# Mutating a nanobody against the ferric uptake regulation protein

The target was the ferric uptake regulation protein.

Target sequence: MASKLELICQAANIKMTPQRKVIAEVISNSSDHPDVEEIYKRANLIDPNISLATVYRTVSLLELHNLLKKLEIGDGKARYEANYSNARHHHHLIDVDSGEILEFADEELEQLKEKIAKKLGYELTDHRLELYGKKIKPE

Starting nanobody, numbered sequentially along the chain: QVQLQESGGGLVQPGGSLRLSCAASGSISGAFAVGWYRQAPGKQREPVAISFRGGETEYAEPVKGRFTISRDNAQNKVYLQMNSLKPEDTAVYYCWLDRDPSFRSSWGQGTQVTVSS

Here is the predicted structure of the unmutated complex.
């Protein structure tokens, strides 16, 4: 069964070699925003012939076609997530101590952003929001 | 860390051409990739053109057929030839280099390109 990212790549007319299919599957199944080395380790377990260079070129190609988001937040290493075609409004909170990235979405936040833009006389066409914080210690 | 300095930006009419140049302070021949990103006002920075080690090039769809990336490994320079420019190409253009995945990317300071009638 083809991964969701592979199907989107095929619809975008990207040539999906066997190695690209494995890399797409790895990214599609990852919810932890892996960097290139993590993607490589996971892909190499499936197909030992996949090299780090192949993974790097594949994620770069997919970013170029706007099918991946490259996250350059916090720790200096680029991390990746699939960029599905739906207008998905999600954002990231970065744990300043651990570097962990948490994904969140909130409909009231999206409405507030548009409301503010309209009050200023603008139609909102794009946004970028990252939150930085520390974990609240449990009692 | 390799230092990158762009030049060649400016104001141009629609349909015009510009050639961007990026000078690197160190070797670019061993890098995994070199290339160009751009950022329009109020937009996220996006990739434009990438030249991979080994000579393969890739382009973002809006610029295919109009832009050409090239490099001079001996002089450690990267170029972006921009033809048939459109108002939507207006952005700050950044030279970019990835030595390998273990290192932070190197970024230039950017050069403004404005396409206006």
């Amino acid at each position: 069964m083809a991964s969701k990212l592979e199907l989107i790549c095929q619809a975008a007319n990207i040539k999906m070699t066997p190695q690209r299919k494995v890399i797409a599957e790895v990214i599609s199944n990852s919810s932890d925003h892996p960097d290139v080395e993590e993607i490589y380790k996971r892909a190499n377990l499936i197909d030992p012939n996949i090299s780090l260079a192949t993974v790097y070129r594949t994620v770069s190609l997919l970013e170029l076609h706007n099918l991946l988001k490259k996250l350059e937040i916090g720790d200096g290493k680029a991390r990746y997530e699939a960029n599905y075609s739906n207008a998905r409004h999600h954002h990231h909170l970065i744990d300043v101590d651990s570097g962990e990235i948490l994904e969140f979405a909130d409909e009231e936040l999206e409405q507030l952003k548009e409301k503010i833009a309209k009050k200023l006389g603008y139609e909102l066409t794009d946004h970028r929001l990252e939150l930085y914080g520390k974990k609240i210690k449990p009692e | 860390q390799v230092q990158l300095q762009e030049s060649g930006g400016g104001l141009v009419q629609p349909g015009g051409s510009l050639r961007l140049s990026c000078a690197a302070s160190g070797s670019i021949s061993g890098a995994f990739a070199v290339g160009w990103y751009r950022q329009a006002p109020g937009k996220q920075r996006e990739p434009v053109a990438i030249s991979f080690r080994g000579g393969e090039t890739e382009y973002a769809e809006p610029v295919k057929g109009r832009f050409t990336i090239s490099r001079d490994n001996a002089q450690n320079k990267v170029y972006l030839q921009m033809n048939s420019l459109k108002p939507e190409d207006t952005a700050v253009y950044y030279c970019w280099l990835d030595r390998d995945p273990s290192f932070r990317s190197s970024w230039g300071q950017g050069t403004q390109v404005t396409v206006s009638s």

All structures and outcomes here were computed, so any judgment of binding is a prediction untested at the bench.

## Design 1: F52I

Phe52, in the nanobody's CDR2, lay against Arg57 and Ser60 on a target helix. With isoleucine in its place, the design ranked far lower than the starting nanobody, and the complex could not be modelled with confidence. A flat ring can cover the aliphatic stretch of an arginine, something the shorter, β-branched side chain probably did poorly.

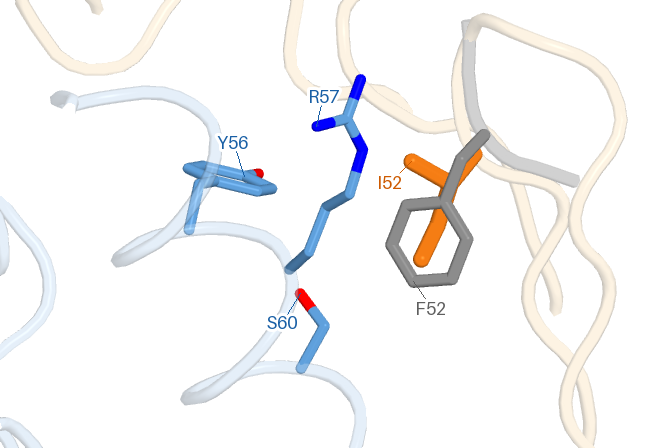
F52I beside target Tyr56, Arg57 and Ser60, with the old side chain in gray, the new one in orange and the target's residues in blue. The close-ups each come from a single predicted structure, whose polar contacts are dashed; the description keeps to bonds found in a majority of the models.

## Design 2: A33H

Ala33 in CDR1 rested its methyl group on the target's Tyr56. Changing it to histidine was expected to hurt badly, and no reliable binding mode emerged. An imidazole is much larger and more polar than a methyl, and there may simply have been no room for it next to the tyrosine.

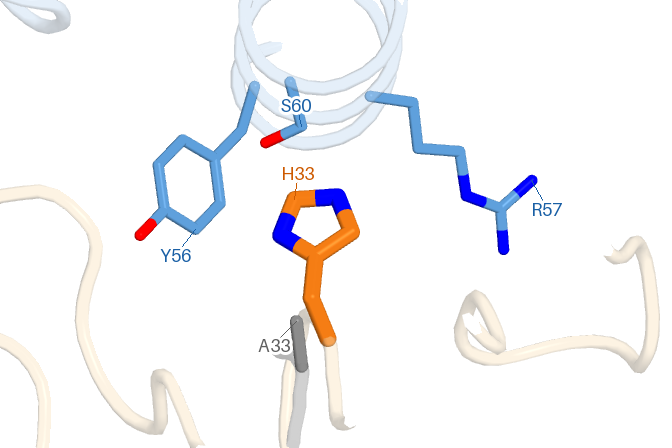
A33H with target Tyr56, Arg57 and Ser60.

## Design 3: Y59D

This mutation put aspartate in place of CDR2 Tyr59, which only grazed Leu64 and His65 of the target. The design fell far below the starting nanobody in rank, with its placement on the target uncertain. Such light contacts hardly explain so large a loss. The tyrosine may have supported the nanobody's own fold, or a carboxylate may have been unwelcome near the leucine.

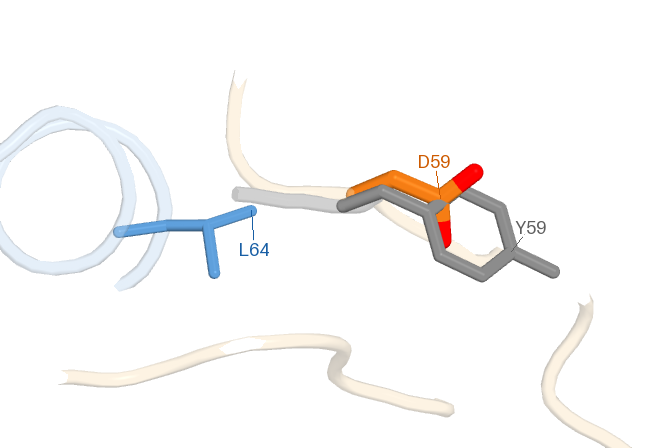
Y59D next to target Leu64.

## Design 4: D98S

Asp98 in CDR3 both leaned on the target's Tyr56 and formed a hydrogen bond with it. Serine there ranked far lower and left no trustworthy model of the complex. Although serine can hydrogen-bond, it is shorter and uncharged, so it probably could not stand in for the carboxylate. The starting nanobody was still the current lead.

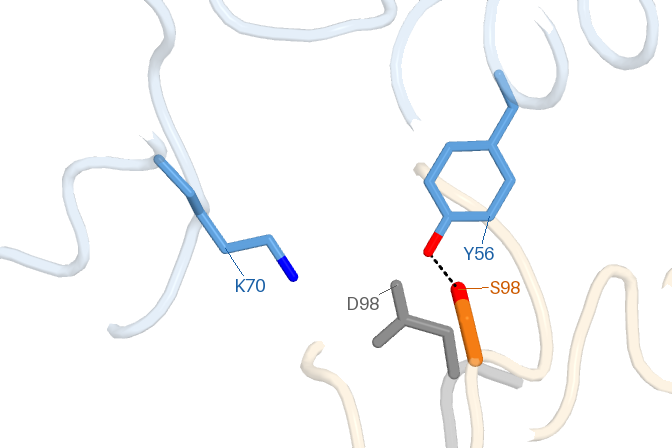
D98S with target Tyr56 and Lys70.

## Design 5: F32W

Phe32 in CDR1, which sat against target Ala53 and Tyr56, was enlarged to tryptophan. This design ranked higher and became the current lead. The indole kept both contacts and reached target Leu52 as well, while the backbone of the nanobody's Arg53 gained a hydrogen bond to target Arg57. The larger ring likely covered more of this hydrophobic stretch of helix, and may have settled the neighboring CDR2 in the process.

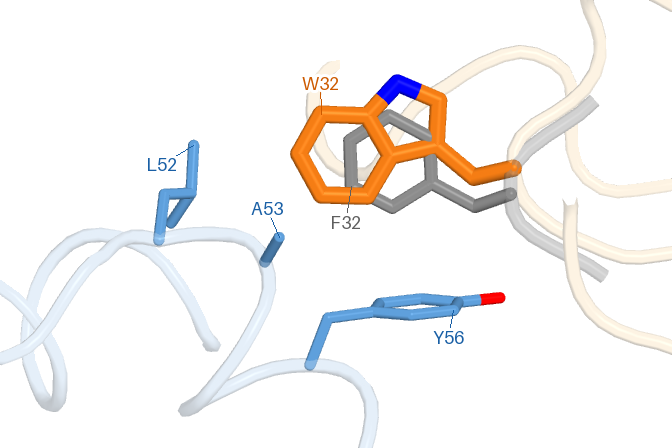
F32W with target Leu52, Ala53 and Tyr56.

## Design 6: D98N

With Trp32 now in place, Asp98 still touched and hydrogen-bonded to target Tyr56. Its replacement by asparagine was expected to hurt severely, and the nanobody could no longer be docked with any certainty. Asparagine is nearly the same size and shape as aspartate. That pointed to the negative charge, or to having both oxygens available as acceptors, as the feature that mattered.

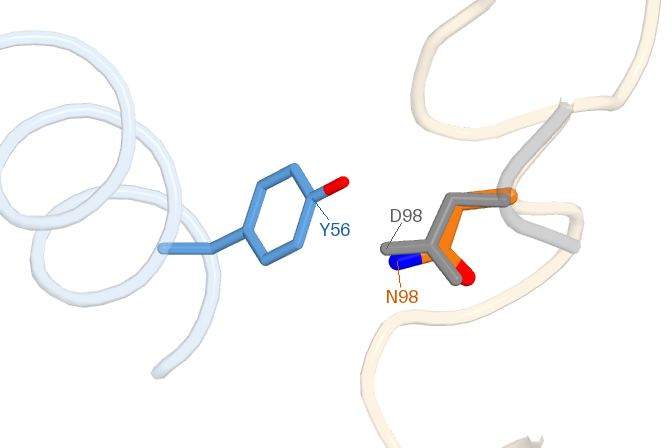
D98N near target Tyr56, with the variant laid onto the earlier design's pose.

## Design 7: R53F

The nanobody's Arg53, in CDR2, met target Arg57 through a backbone hydrogen bond. A phenylalanine at this position ranked lower than the current lead. The hydrogen bond survived, as a main-chain interaction can, so the contacts did not account for the drop. One possibility is that a hydrophobic ring was left exposed where a charged side chain had been comfortably solvated.

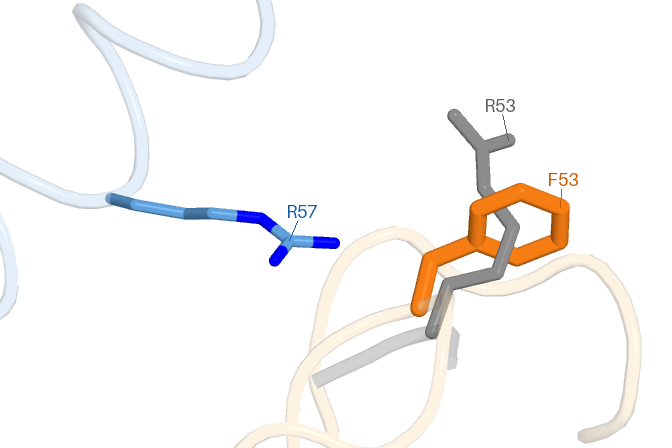
R53F beside target Arg57.

## Design 8: F52L

In the current lead, the nanobody's Phe52 contacted target Tyr56 in addition to Arg57 and Ser60. Substituting leucine sent the design far down the ranking and gave no dependable pose. Leucine is hydrophobic and lacks isoleucine's β-branch, so branching alone could not explain the earlier result. The site more likely needed the breadth and flatness of the ring.

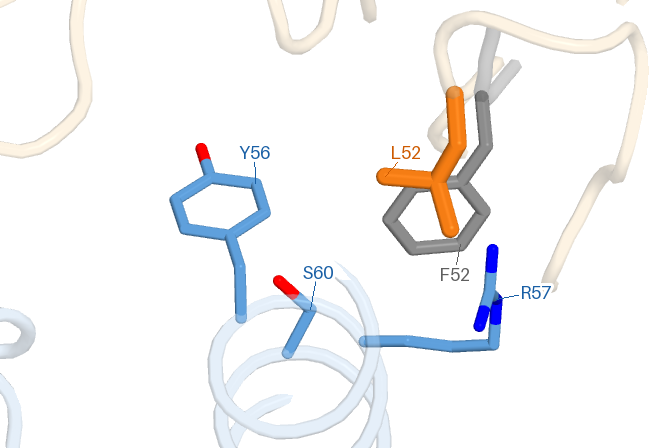
F52L with target Tyr56, Arg57 and Ser60.

## Design 9: F52I

Isoleucine was tried at position 52 again, this time alongside Trp32, removing the ring that spanned target Tyr56, Arg57 and Ser60. It ranked far below the current lead, and the binding mode was again unresolved. The extra packing from CDR1 apparently could not make up for losing the aromatic ring in CDR2.

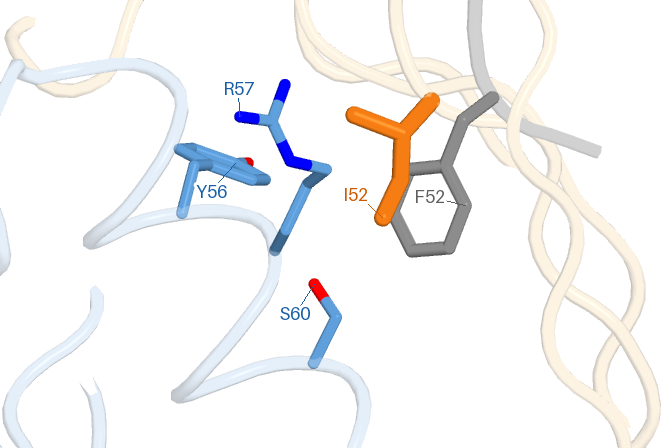
F52I in the Trp32 background, with target Tyr56, Arg57 and Ser60.

## Design 10: R104H

Arg104 in CDR3 reached a target loop, where it hydrogen-bonded to the backbone of Gly74 and lay along Gly76. Histidine in its place was expected to hurt. The new residue stayed against Gly76 and formed a main-chain hydrogen bond with it, but the bond to Gly74 was gone. A glycine-rich loop offers mostly backbone, and a long, flexible donor like arginine was probably better able to reach its carbonyls.

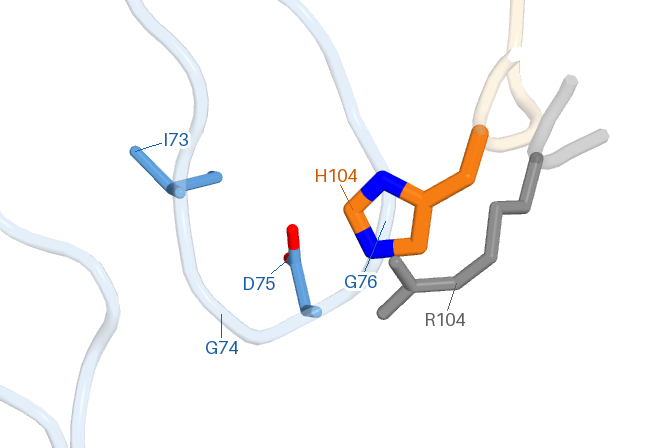
R104H beside target Ile73, Gly74, Asp75 and Gly76.

## Design 11: P101I

Pro101, another CDR3 residue in contact with target Tyr56, was mutated to isoleucine. The result ranked lower than the current lead. Ile101 touched target Glu37 and Leu52 instead of the tyrosine. Meanwhile the nanobody's Ser102 lost its hydrogen bond to Glu37, and Arg104 no longer packed against target Gly76. Changes spreading along the loop in this way suggested that the proline had been holding CDR3 in shape.

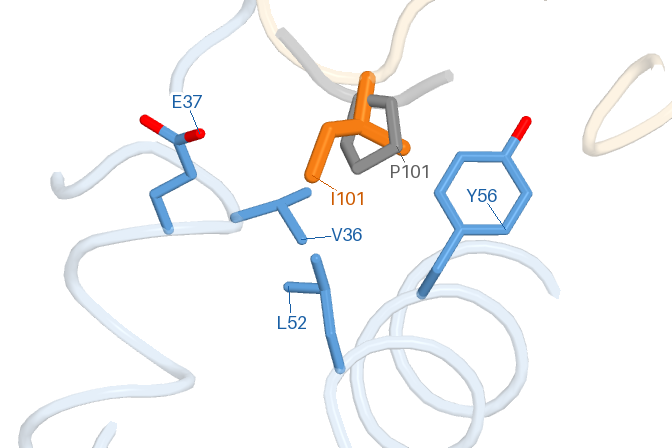
P101I with target Val36, Glu37, Leu52 and Tyr56.

## Design 12: D98L

Here leucine replaced the nanobody's Asp98, the hydrogen-bonding partner and close neighbor of target Tyr56. The design ranked far lower, and the prediction settled on no convincing complex. Leucine could in principle pack against a tyrosine ring, but it has neither charge nor a side-chain acceptor. As with serine and asparagine, the missing carboxylate was the likeliest cause.

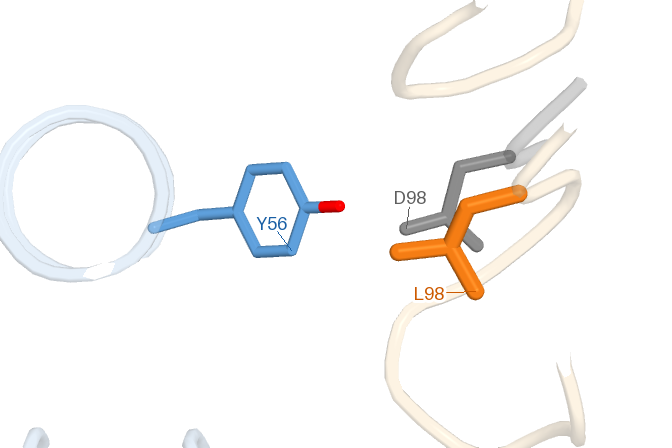
D98L next to target Tyr56.

## Design 13: W96E

Trp96, at the base of CDR3, made only glancing contact with target Tyr56 and Lys70. Glutamate there was expected to hurt, and the modelled pose was unreliable. The nearby lysine might have offered a salt bridge, but any such benefit was evidently not enough. The indole may have mattered more as a support for CDR3 than as a contact with the target.

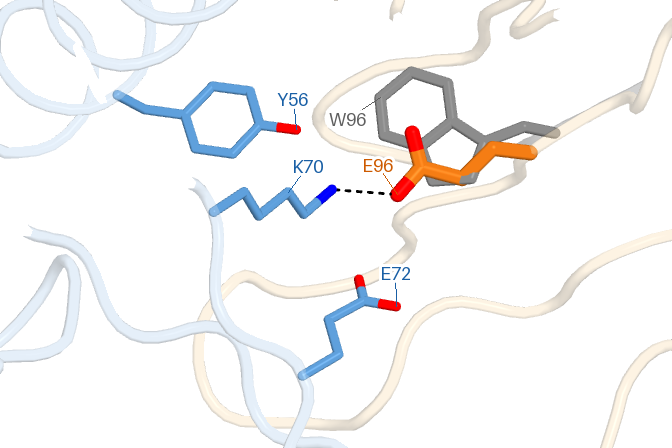
W96E with target Tyr56, Lys70 and Glu72.

## Design 14: F103M

Phe103 in CDR3 had no consistent contact with the target. Methionine at this position was expected to help, and the design took over as the current lead, carrying Trp32 with it. Met103 lay against target Lys77, although the hydrogen bond from the nanobody's Ser102 to target Glu37 was lost. A slimmer, non-aromatic side chain may have fitted more easily beside this target loop, but that exchange of contacts does not clearly explain the gain.

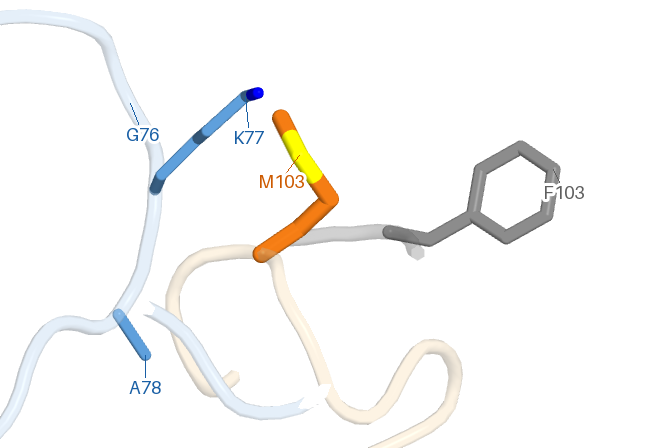
F103M with target Gly76, Lys77 and Ala78.

## Design 15: D98S

By now the nanobody's Asp98 formed a salt bridge with target Lys70, on top of its packing and hydrogen bond with Tyr56. Serine, tested again in this background, ranked far lower and once more gave an uncertain pose. The salt bridge offered a plausible reason for the sensitivity of this position, since none of the neutral replacements could pair with a lysine as a carboxylate does.

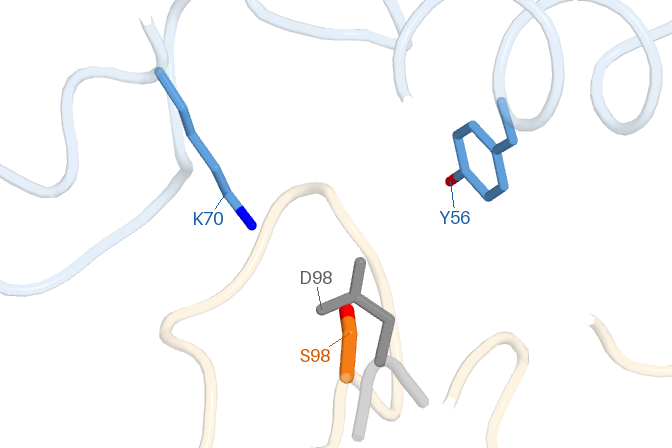
D98S in the Trp32 and Met103 background, with target Tyr56 and Lys70.

## Design 16: S105R

Ser105 in CDR3 hydrogen-bonded to target Lys70 and Glu72, and its backbone also bonded to Glu72. With arginine there, the design ranked far higher and became the current lead, retaining Trp32 and Met103.

Arg105 gave up the serine's side-chain hydrogen bonds but kept the backbone one, ran alongside Lys70 and formed a salt bridge with target Glu63. That placed it near the lysine's positive charge. The new ion pair and the packing of the long side chain presumably outweighed the repulsion.

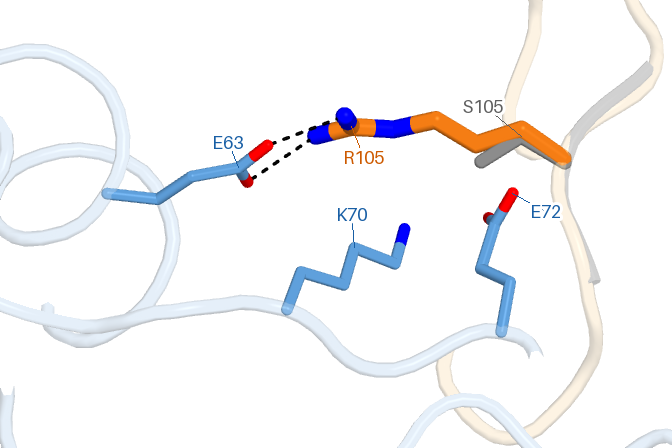
S105R with target Glu63, Lys70 and Glu72.

## Design 17: M103I

In the Arg105 lead, the nanobody's Met103 just brushed target Gly76, Lys77 and Ala78. Isoleucine ranked about level with it, so methionine stayed. Ile103 made the same faint contacts. This suggested that the earlier gain at this position owed little to anything specific to methionine, and perhaps more to removing the phenyl ring.

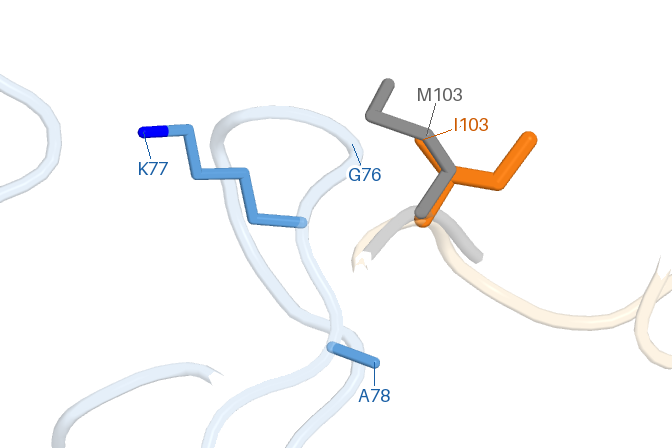
M103I with target Gly76, Lys77 and Ala78.

## Design 18: E58F

Glu58 in CDR2, whose side chain lay against target Leu61, was changed to phenylalanine. The mutation was expected to hurt a great deal and was not kept. Phe58 still contacted Leu61, a seemingly natural partner, so the contacts gave no explanation for the loss. The ring may have been too bulky, or the glutamate's charge may have been useful near target Arg57.

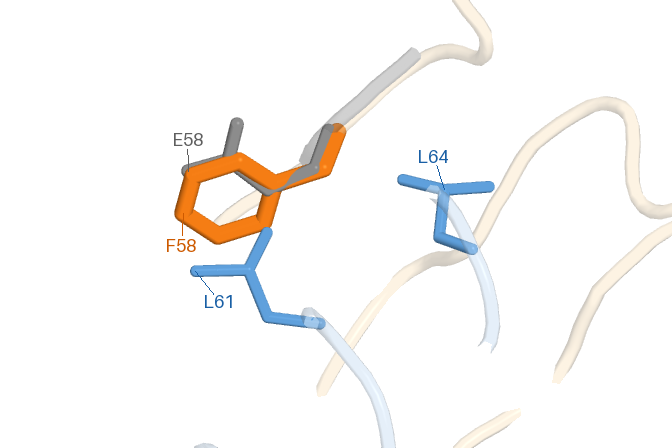
E58F with target Leu61 and Leu64.

## The best design: F32W, F103M and S105R

Design 16 was the best overall. It ranked far higher than the starting nanobody, and its interface was predicted with confidence.

Its sequence: QVQLQESGGGLVQPGGSLRLSCAASGSISGAWAVGWYRQAPGKQREPVAISFRGGETEYAEPVKGRFTISRDNAQNKVYLQMNSLKPEDTAVYYCWLDRDPSMRRSWGQGTQVTVSS

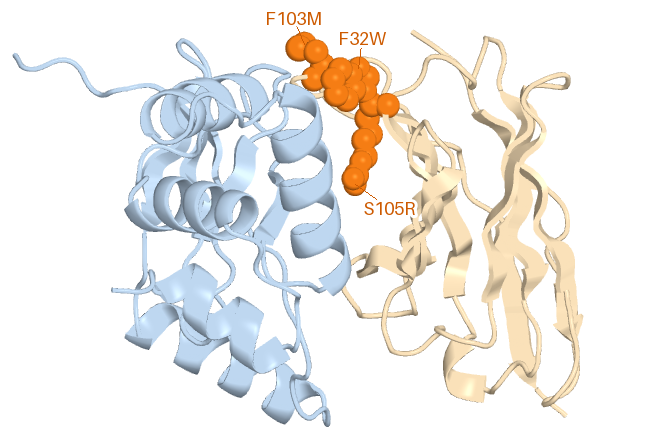
The whole final complex, with the target in pale blue, the nanobody in pale orange and the side chains that differ from the start as orange spheres.

## What the predictions favor against this target

The predictions favored a close fit around the target's Tyr56, which was contacted by nanobody Trp32, Ala33, Phe52, Asp98 and Pro101. They preferred a large aromatic at 32 that also reached target Leu52 and Ala53, a small residue at 33, and phenylalanine at 52 lying across target Arg57 and Ser60. Proline at 101 was preferred too, probably for its hold on the loop.

Around that core, the models favored well-placed charges. Nanobody Asp98 paired with target Lys70 and accepted none of the neutral substitutes tried. Arginine at 105 reached target Glu63 and brought the largest predicted gain, while arginine at 104 suited the backbone of the target loop from Glu72 to Gly76. Position 103 took methionine or isoleucine about equally well.

The framework also took part, with Tyr37 hydrogen-bonding to target Glu63, Trp107 to Glu72, and Gln44 to Asp126 and His127, and with Pro47 against Leu64 and Asn66. In CDR2, Glu56 formed a salt bridge with target Arg57. None of these was mutated, so their importance remained untested.

The changes to avoid, according to the predictions, were aliphatic residues at nanobody position 52, bulk at 33, loss of the carboxylate at 98, and phenylalanine in place of the charged residues at 53 and 58. Acidic replacements for Tyr59 and Trp96 were also disfavored, even though those aromatics hardly met the target.